Scientist: The target is GrdX protein from Synergistales: MKVISNNPLVIEKMENTFFVEGTPLDVLLEVRKHLGSGDRLVSMPLPANQRLFMNPYRSIVVDEHSAGLSMKSMQLLENAIERFRMQAFNRSSDAEKDFALMDLEQVLTVLKAM

The starting antibody Fv, numbered sequentially along its heavy (H:) and light (L:) chains, is: VH: EVKLLESGPGLVQPSQTLSLTCTVSGFSLTKYDISWVRQPPGKGLEWIAAIGLVGWEEYNSALKSRLSINRDTSKSQVFLKMNSLQTEDTAIYFCTRGFNPDPKSYWGPGTMVTVSS VL: DIQMTQSPPSLSASLGDKVTITCQASQDVYNLLAWYQQKPGKAPRQLIRYASKLDLGTPSRFSGSGSGRDFSFSISNVASEDIASYYCLQYFSGSTFGAGTKLEIK

Folding the sequences together gives this model.
Amino acid sequence: MKVISNNPLVIEKMENTFFVEGTPLDVLLEVRKHLGSGDRLVSMPLPANQRLFMNPYRSIVVDEHSAGLSMKSMQLLENAIERFRMQAFNRSSDAEKDFALMDLEQVLTVLKAM
Amino acid sequence: EVKLLESGPGLVQPSQTLSLTCTVSGFSLTKYDISWVRQPPGKGLEWIAAIGLVGWEEYNSALKSRLSINRDTSKSQVFLKMNSLQTEDTAIYFCTRGFNPDPKSYWGPGTMVTVSS
Amino acid sequence: DIQMTQSPPSLSASLGDKVTITCQASQDVYNLLAWYQQKPGKAPRQLIRYASKLDLGTPSRFSGSGSGRDFSFSISNVASEDIASYYCLQYFSGSTFGAGTKLEIK
């Protein structure tokens, strides 16, 4: 498993991470490159709830076991990219650690369900 | 080669401020957490504070009002200050390269701090 | 802060025994738990990360298990070099050591 993320807490606490500087959209665009080389989505690229959707930090879990391109993963990701292009993100310097912790918890929950 | 080395005053008096420095080599402070951990003689380990990749600080809540952690990434140094020292602050103070997911942990040898009149 | 309750505070074992140490967290720490060994006069050494993943150089007779709030650490085939104090550490939010377990050989 690999975690593609702009979240410093994920990088600090998780193995096998790929850091992306920028916004959640930048993370999804990087995920698209990794899917292009044969990785497969484990996380849903659209968040389960509004608080995660508005979060300035985004982490996506992928499986590096390439059996060829996954068209399902690509379709899910392109839909998410379109949604994030239309979304403005709220950012508060007072709550940056709380946003980062919320995103870390969703990664840990995804890995726990496996 | 990854190394960490603590330096500090050795003997200090009650009510004074402790200043400790952790000097690191073999890695960048922008890529790893650094934590301070202390151990009173004959007692267990106590985590005190950490500074993360982007400079976010974390503190043991029982000590937070007396602590300050900061760093100079260009000098590869992490600093810990503790105000209002008491005799129960007597301990060996370690710095360590965080509780990161590395396959191997790295610790300094520790520096003894004795708080005594 | 997250509290870590470690049991037992001390153990006495014969060579070749299996021993088990437990830690309980006051809240969910997922699998962000490590186990440390400390020999007298030395800095601590991490043996296990992610509750169950052996660090480089950790002998395979050491093992860890658990997730969430309840964690176990075991040494099978205890050897004389295993005389040490052992600590759990949660690193999910801040960090918290357990109180430690001193292992002695009979």

Colleague: All structures and binding outcomes here are computed, not measured.

Scientist: H:L53 touches target I11 and E12, H:W56 lies against P8, L9, Y57, E96, K97 and A100, and L:F92 against L101, E105 and L108. How does the mutant with H:L53I, H:W56K and L:F92L compare with the start?

Colleague: Its predicted binding falls far short, with no reliable pose. Losing two broad aromatic surfaces may be responsible.

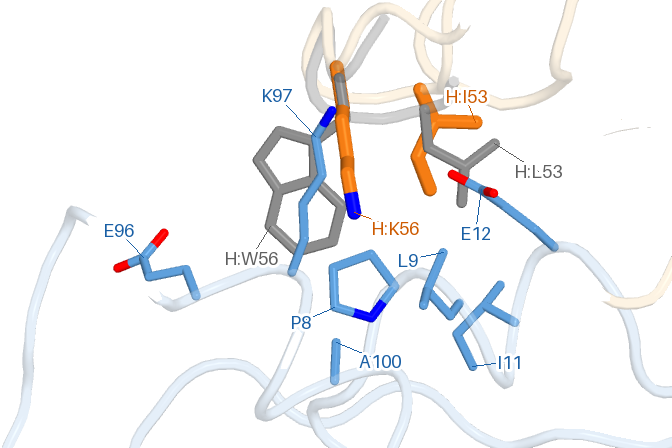
H:W56K and H:L53I superimposed near P8, L9, E12 and K97, with old side chains gray, new ones orange and target residues blue. Each close-up shows one of several predicted models, with close polar atoms joined by dashes; the text counts only contacts that most of the models share.

Scientist: Characterise L:D28Y, L:L32E and L:K53L. L:D28 grazes K112, L:L32 meets K13 and L108, and L:K53 forms a salt bridge with E15.

Colleague: Very unfavourable in the prediction, and no pose is trustworthy. Putting charge against greasy L108 and removing the salt bridge could both hurt.

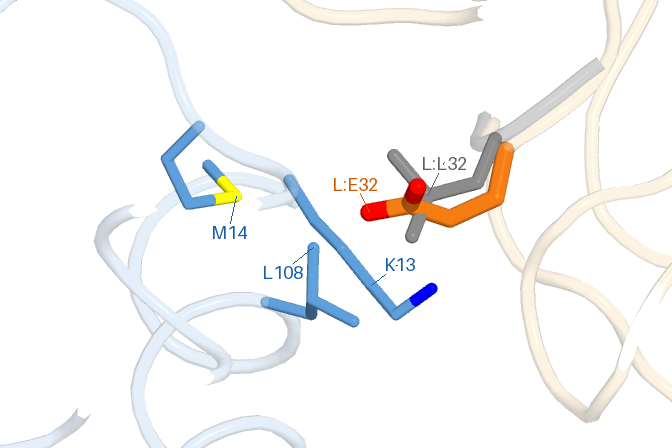
L:L32E superimposed near K13, M14 and L108.

Scientist: H:F99, in CDR-H3, has no steady target contact. Is H:F99G a good idea or a bad one?

Colleague: Good: predicted affinity rises, making this the best design so far. Glycine makes no steady contact either. L:Y50 gains packing on K13 while H:P101 loses K13 and M14, which doesn't explain the gain.

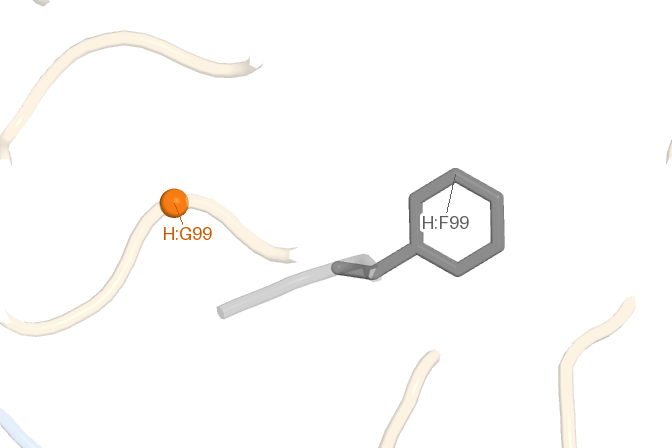
H:F99G superimposed, with no target residue close enough to draw.

Scientist: Any benefit from H:P101G? That proline now only brushes E15.

Colleague: None. It's a large predicted liability, leaving no dependable pose. So light a contact can't explain that; glycine may make the loop too flexible.

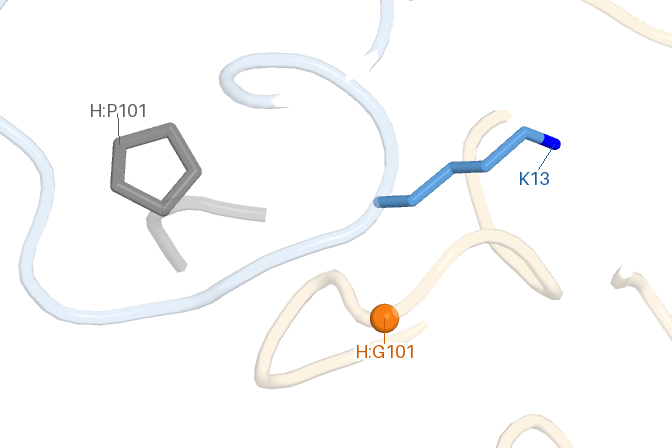
H:P101G superimposed near K13.

Scientist: How do H:D33R, H:W56F and L:S93D together compare? H:D33 sits near like-charged E12, H:W56 covers L9, Y57, E96, K97 and A100, and L:S93 has no steady partner.

Colleague: They outperform the best design so far in the prediction, and all carry forward. H:R33 packs on E12, though near positive K13. H:F56 trades Y57 for P8, and L:D93 bridges to K97 and touches L101. Better charge matching may help, but no substitution is isolated.

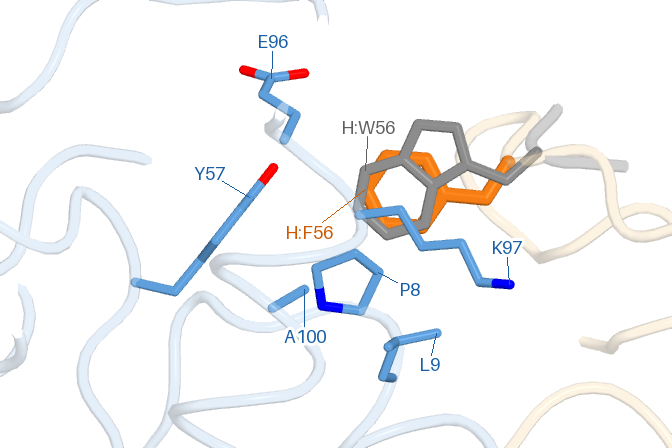
H:W56F with P8, L9, Y57, E96, K97 and A100.

Scientist: Characterise H:F56L, L:F92Y and L:G94A. H:F56 covers the patch around L9 and K97, L:F92 spans L101, L104, E105 and L108, and L:G94 skims K13.

Colleague: Neutral: predicted binding is about the same, so none is kept. Leucine retains only L9, tyrosine loses E105, and alanine skims K13 and K97. New packing by L:Y50 on M14 and L:K53 on E15 may compensate.

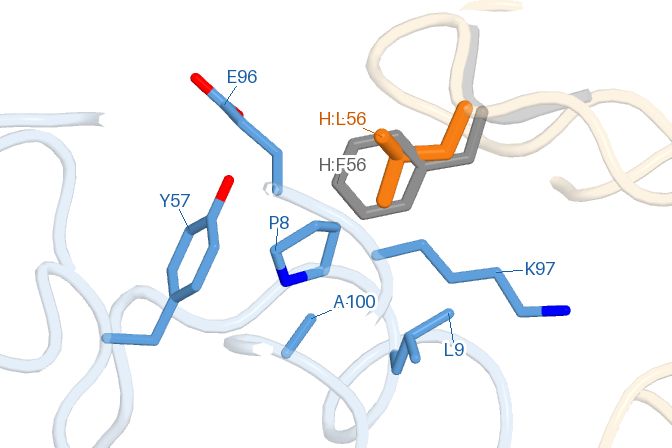
H:F56L with P8, L9, E96 and K97.

Scientist: H:P101Y, L:Y91F and L:F92V: good or bad? H:P101 rests on M14 and E15, L:Y91 hydrogen-bonds to K13 through its backbone, and L:F92 lies along the L101 to L108 helix.

Colleague: Neither; predicted binding holds steady. H:Y101 meets E12 and E15, and L:F91 keeps the bond. Valine loses the helix but bonds to K13 through its backbone. New salt bridges, H:E58 to K13 and L:D28 to K112, may offset the lost packing.

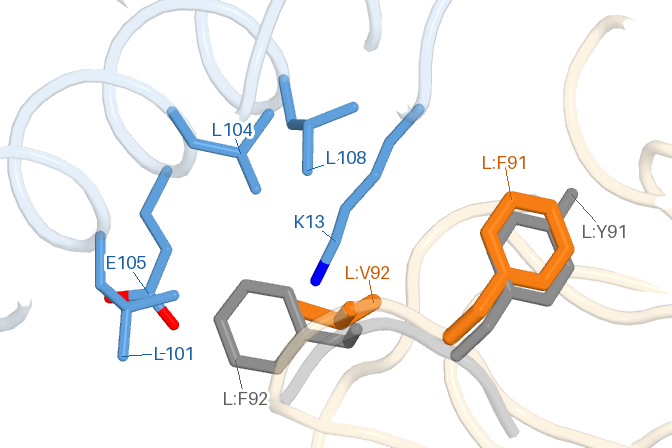
L:F92V and L:Y91F with K13, L101, L104 and L108.

Scientist: Any benefit from L:Y30F, L:Y50R and L:F92D? L:Y30 hydrogen-bonds to E105, L:Y50 to the backbone of K13 and E15, and L:F92 covers the helix.

Colleague: No, predicted binding suffers. Both tyrosines' hydrogen bonds vanish, though arginine bridges to E15. Aspartate bonds to K13 through its backbone but gives up the helix packing and sits near negative E105, plausibly repelling it.

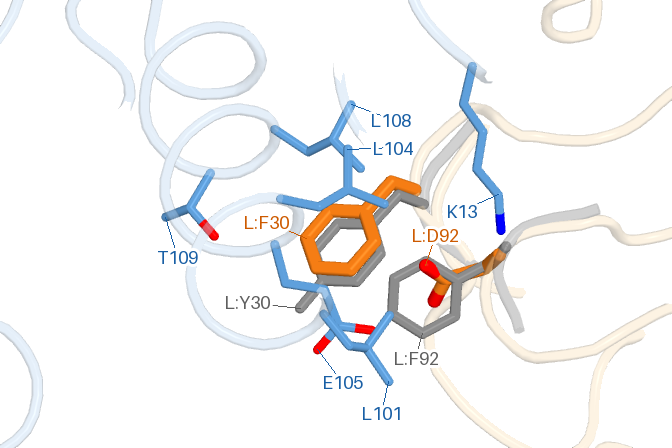
L:F92D and L:Y30F with K13, L101, E105 and L108.

Scientist: Framework residue L:R49 forms a salt bridge with E15. How does L:R49L compare?

Colleague: It closely matches the best design so far in predicted affinity. Leucine has no steady contact, and L:Y50 loses its bond to E15's backbone. The bridge seems dispensable, but arginine stays.

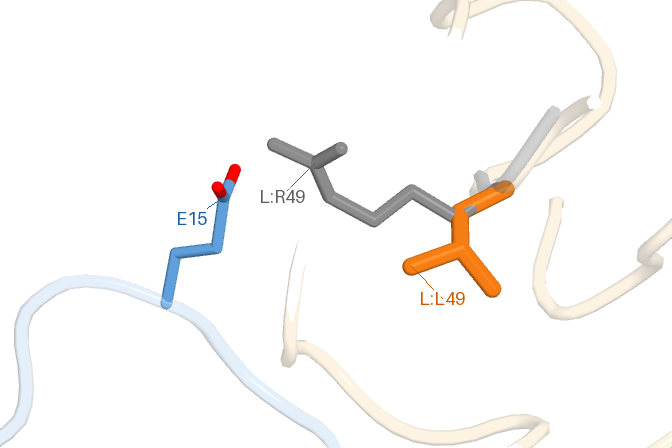
L:R49L with E15.

Scientist: Characterise H:R33S, H:V54L and L:Y91F. H:R33 lies against E12 near K13, H:V54 touches P8, and L:Y91 has its backbone bond to K13.

Colleague: Favourable: predicted binding improves, and all three carry forward. Serine only grazes E12, leucine reaches I11 and F19 as well as P8, and phenylalanine keeps the bond. H:E58 gains a bridge to K13. Fuller hydrophobic packing and less repulsion near K13 may both contribute.

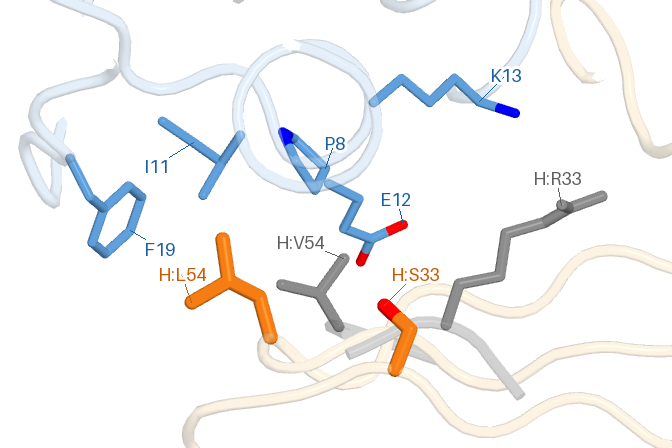
H:V54L and H:R33S with P8, I11, E12, K13 and F19.

Scientist: L:Y30 hydrogen-bonds to E105 and packs against it and L108. Is L:Y30W good or bad?

Colleague: Neither, really; predicted affinity barely moves. Tryptophan keeps the packing without the bond, while L:F92 picks up L101 and E105. That bond appears optional.

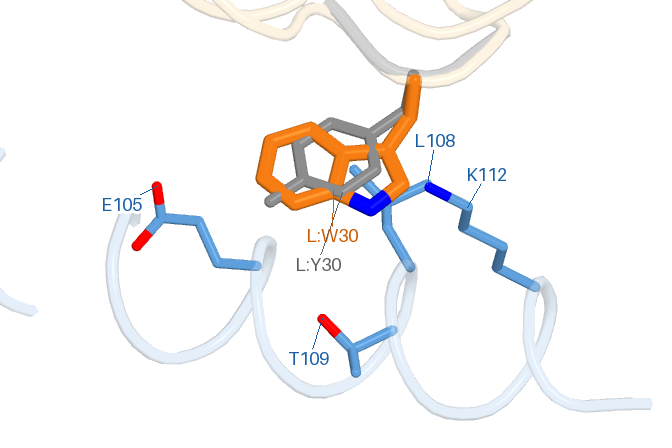
L:Y30W with E105, L108, T109 and K112.

Scientist: Any benefit from H:S33N, H:G52A and L:L32M? The heavy-chain pair brush E12, and L:L32 touches L108.

Colleague: No predicted benefit, no harm. Asparagine bonds to E12's backbone, alanine packs on E12, and methionine adds K13. H:L53 loses E12 and H:F56 loses E96, so the changes may cancel.

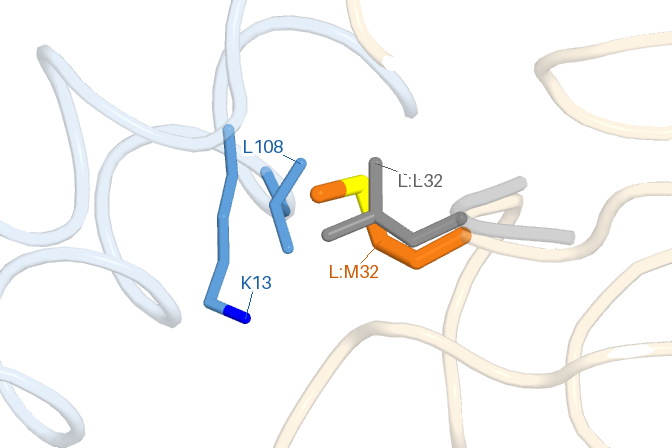
L:L32M with K13 and L108.

Scientist: L:D28 only grazes K112. How does L:D28E compare?

Colleague: Predicted binding is much the same. The longer acid still only grazes K112, suggesting a peripheral position.

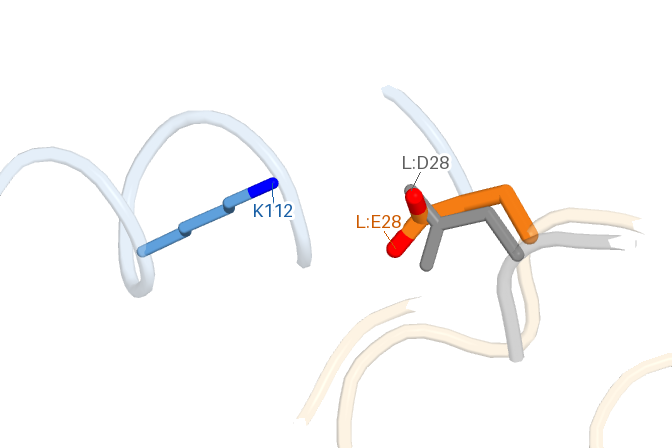
L:D28E with K112.

Scientist: Characterise L:L32H, L:F92M and L:G94P. L:L32 touches L108, L:F92 meets L104 and L108, and L:G94 skims K13 and K97.

Colleague: Strongly unfavourable for predicted binding. Histidine and methionine keep L108 and hydrogen-bond with K13, but L104 is lost and proline has no steady contact. H:E58 loses its bridge to K97, and L:Y30 its bond to E105. Proline might distort CDR-L3, though it isn't tested alone.

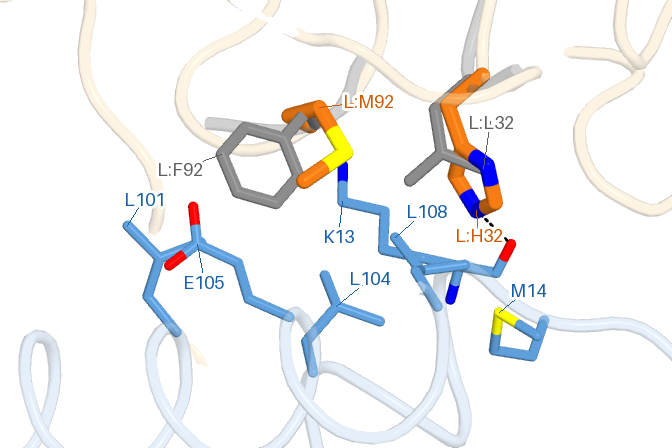
L:F92M and L:L32H with K13, L104 and L108.

Scientist: L:F91W, L:D93Q and L:G94D: good or bad? L:F91 bonds to K13, L:D93 bridges to K97 and touches L101, and L:G94 skims both lysines.

Colleague: Bad; predicted binding drops. Tryptophan keeps the bond and packs on K13, while glutamine merely brushes L101. L:D94 takes over K97, which both position 93 and H:E58 lose. The relocated acid may be a poor replacement.

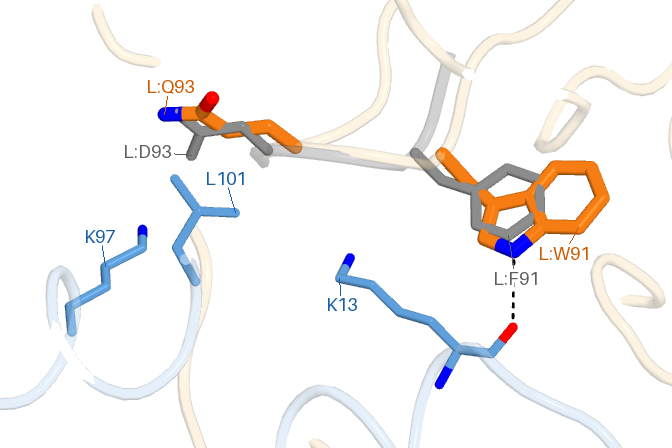
L:F91W and L:D93Q with K13, K97 and L101.

Scientist: Any benefit from H:P101Y, L:L32W and L:Y50R? H:P101 rests on M14 and E15, L:L32 on L108, and L:Y50 bonds to K13's backbone and packs on E15.

Colleague: None; it's a predicted liability. H:Y101 keeps proline's contacts and tryptophan adds K13 and M14, but arginine only grazes K13, and H:E58 loses its bridge there. Losing L:Y50 is a plausible cause.

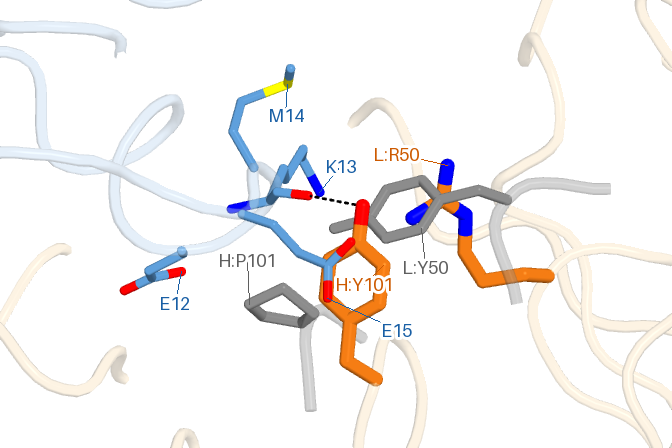
H:P101Y and L:Y50R with E12, K13, M14 and E15.

Scientist: How does H:P101H compare, replacing the proline against M14 and E15?

Colleague: It's a close match in the prediction. Histidine keeps only E15, and L:R49 loses its bridge. Given the glycine result, this position may need a side chain, though not necessarily proline's.

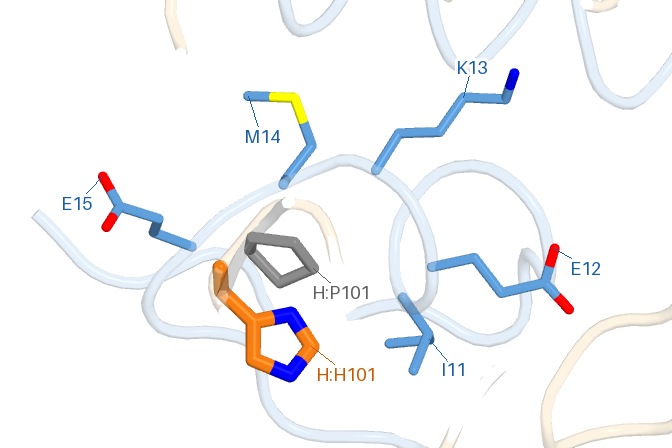
H:P101H with K13, M14 and E15.

Scientist: Characterise L:D28N, L:Y50K and L:F91M. L:D28 grazes K112, L:Y50 holds K13's backbone and E15, and L:F91 bonds to K13.

Colleague: Unfavourable: predicted binding suffers. Asparagine has no steady contact, and methionine keeps its backbone bond. Lysine bridges to E15 but loses the tyrosine's hydrogen bond and packing, which a salt bridge may not repay.

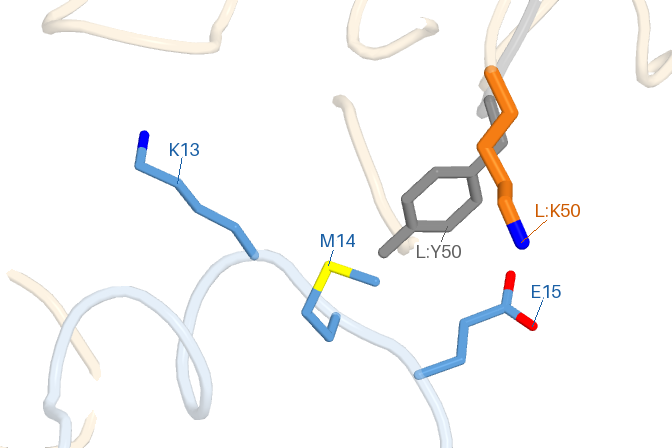
L:Y50K with K13, M14 and E15.

Scientist: Which design is best overall?

Colleague: The one carrying H:D33S, H:V54L, H:W56F, H:F99G, L:Y91F and L:S93D. Its predicted binding is far better than the start's, with a confidently modelled interface: VH: EVKLLESGPGLVQPSQTLSLTCTVSGFSLTKYSISWVRQPPGKGLEWIAAIGLLGFEEYNSALKSRLSINRDTSKSQVFLKMNSLQTEDTAIYFCTRGGNPDPKSYWGPGTMVTVSS VL: DIQMTQSPPSLSASLGDKVTITCQASQDVYNLLAWYQQKPGKAPRQLIRYASKLDLGTPSRFSGSGSGRDFSFSISNVASEDIASYYCLQFFDGSTFGAGTKLEIK

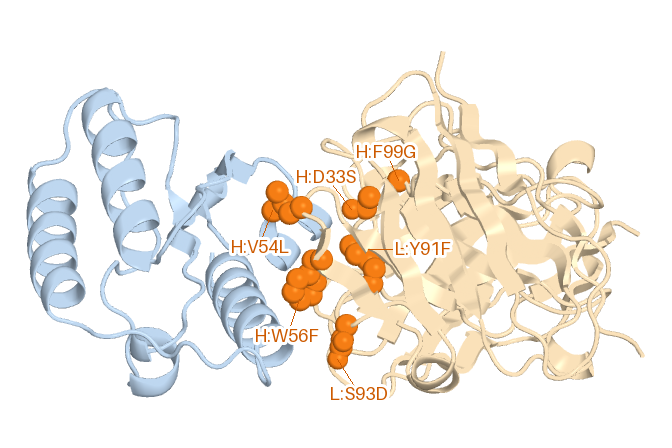
The final complex, with the target pale blue, the binder pale orange and side chains that differ from the start as orange spheres.

Scientist: What does this target want from a binder?

Colleague: The predictions favor hydrophobic cover over two areas. On one, H:L53, H:L54 and H:F56 cover P8, L9, I11 and F19. On the other, L:Y30, L:L32 and L:F92 meet the helix around L104 and L108, with some freedom in side-chain size.

They also favor acids at H:E58 and L:D93 for K13 and K97, a backbone bond from L:F91 to K13, and tyrosine at L:Y50 against K13 and E15. In CDR-H3, they prefer H:G99 to phenylalanine, with proline or another ring at heavy position 101.

The clearest thing to avoid is H:P101G. Positive charges replacing L:Y50 appear only in mutants predicted to bind worse, as do H:W56K, L:L32E, L:F92D and L:G94P, but each comes with other substitutions, so those warnings are less certain.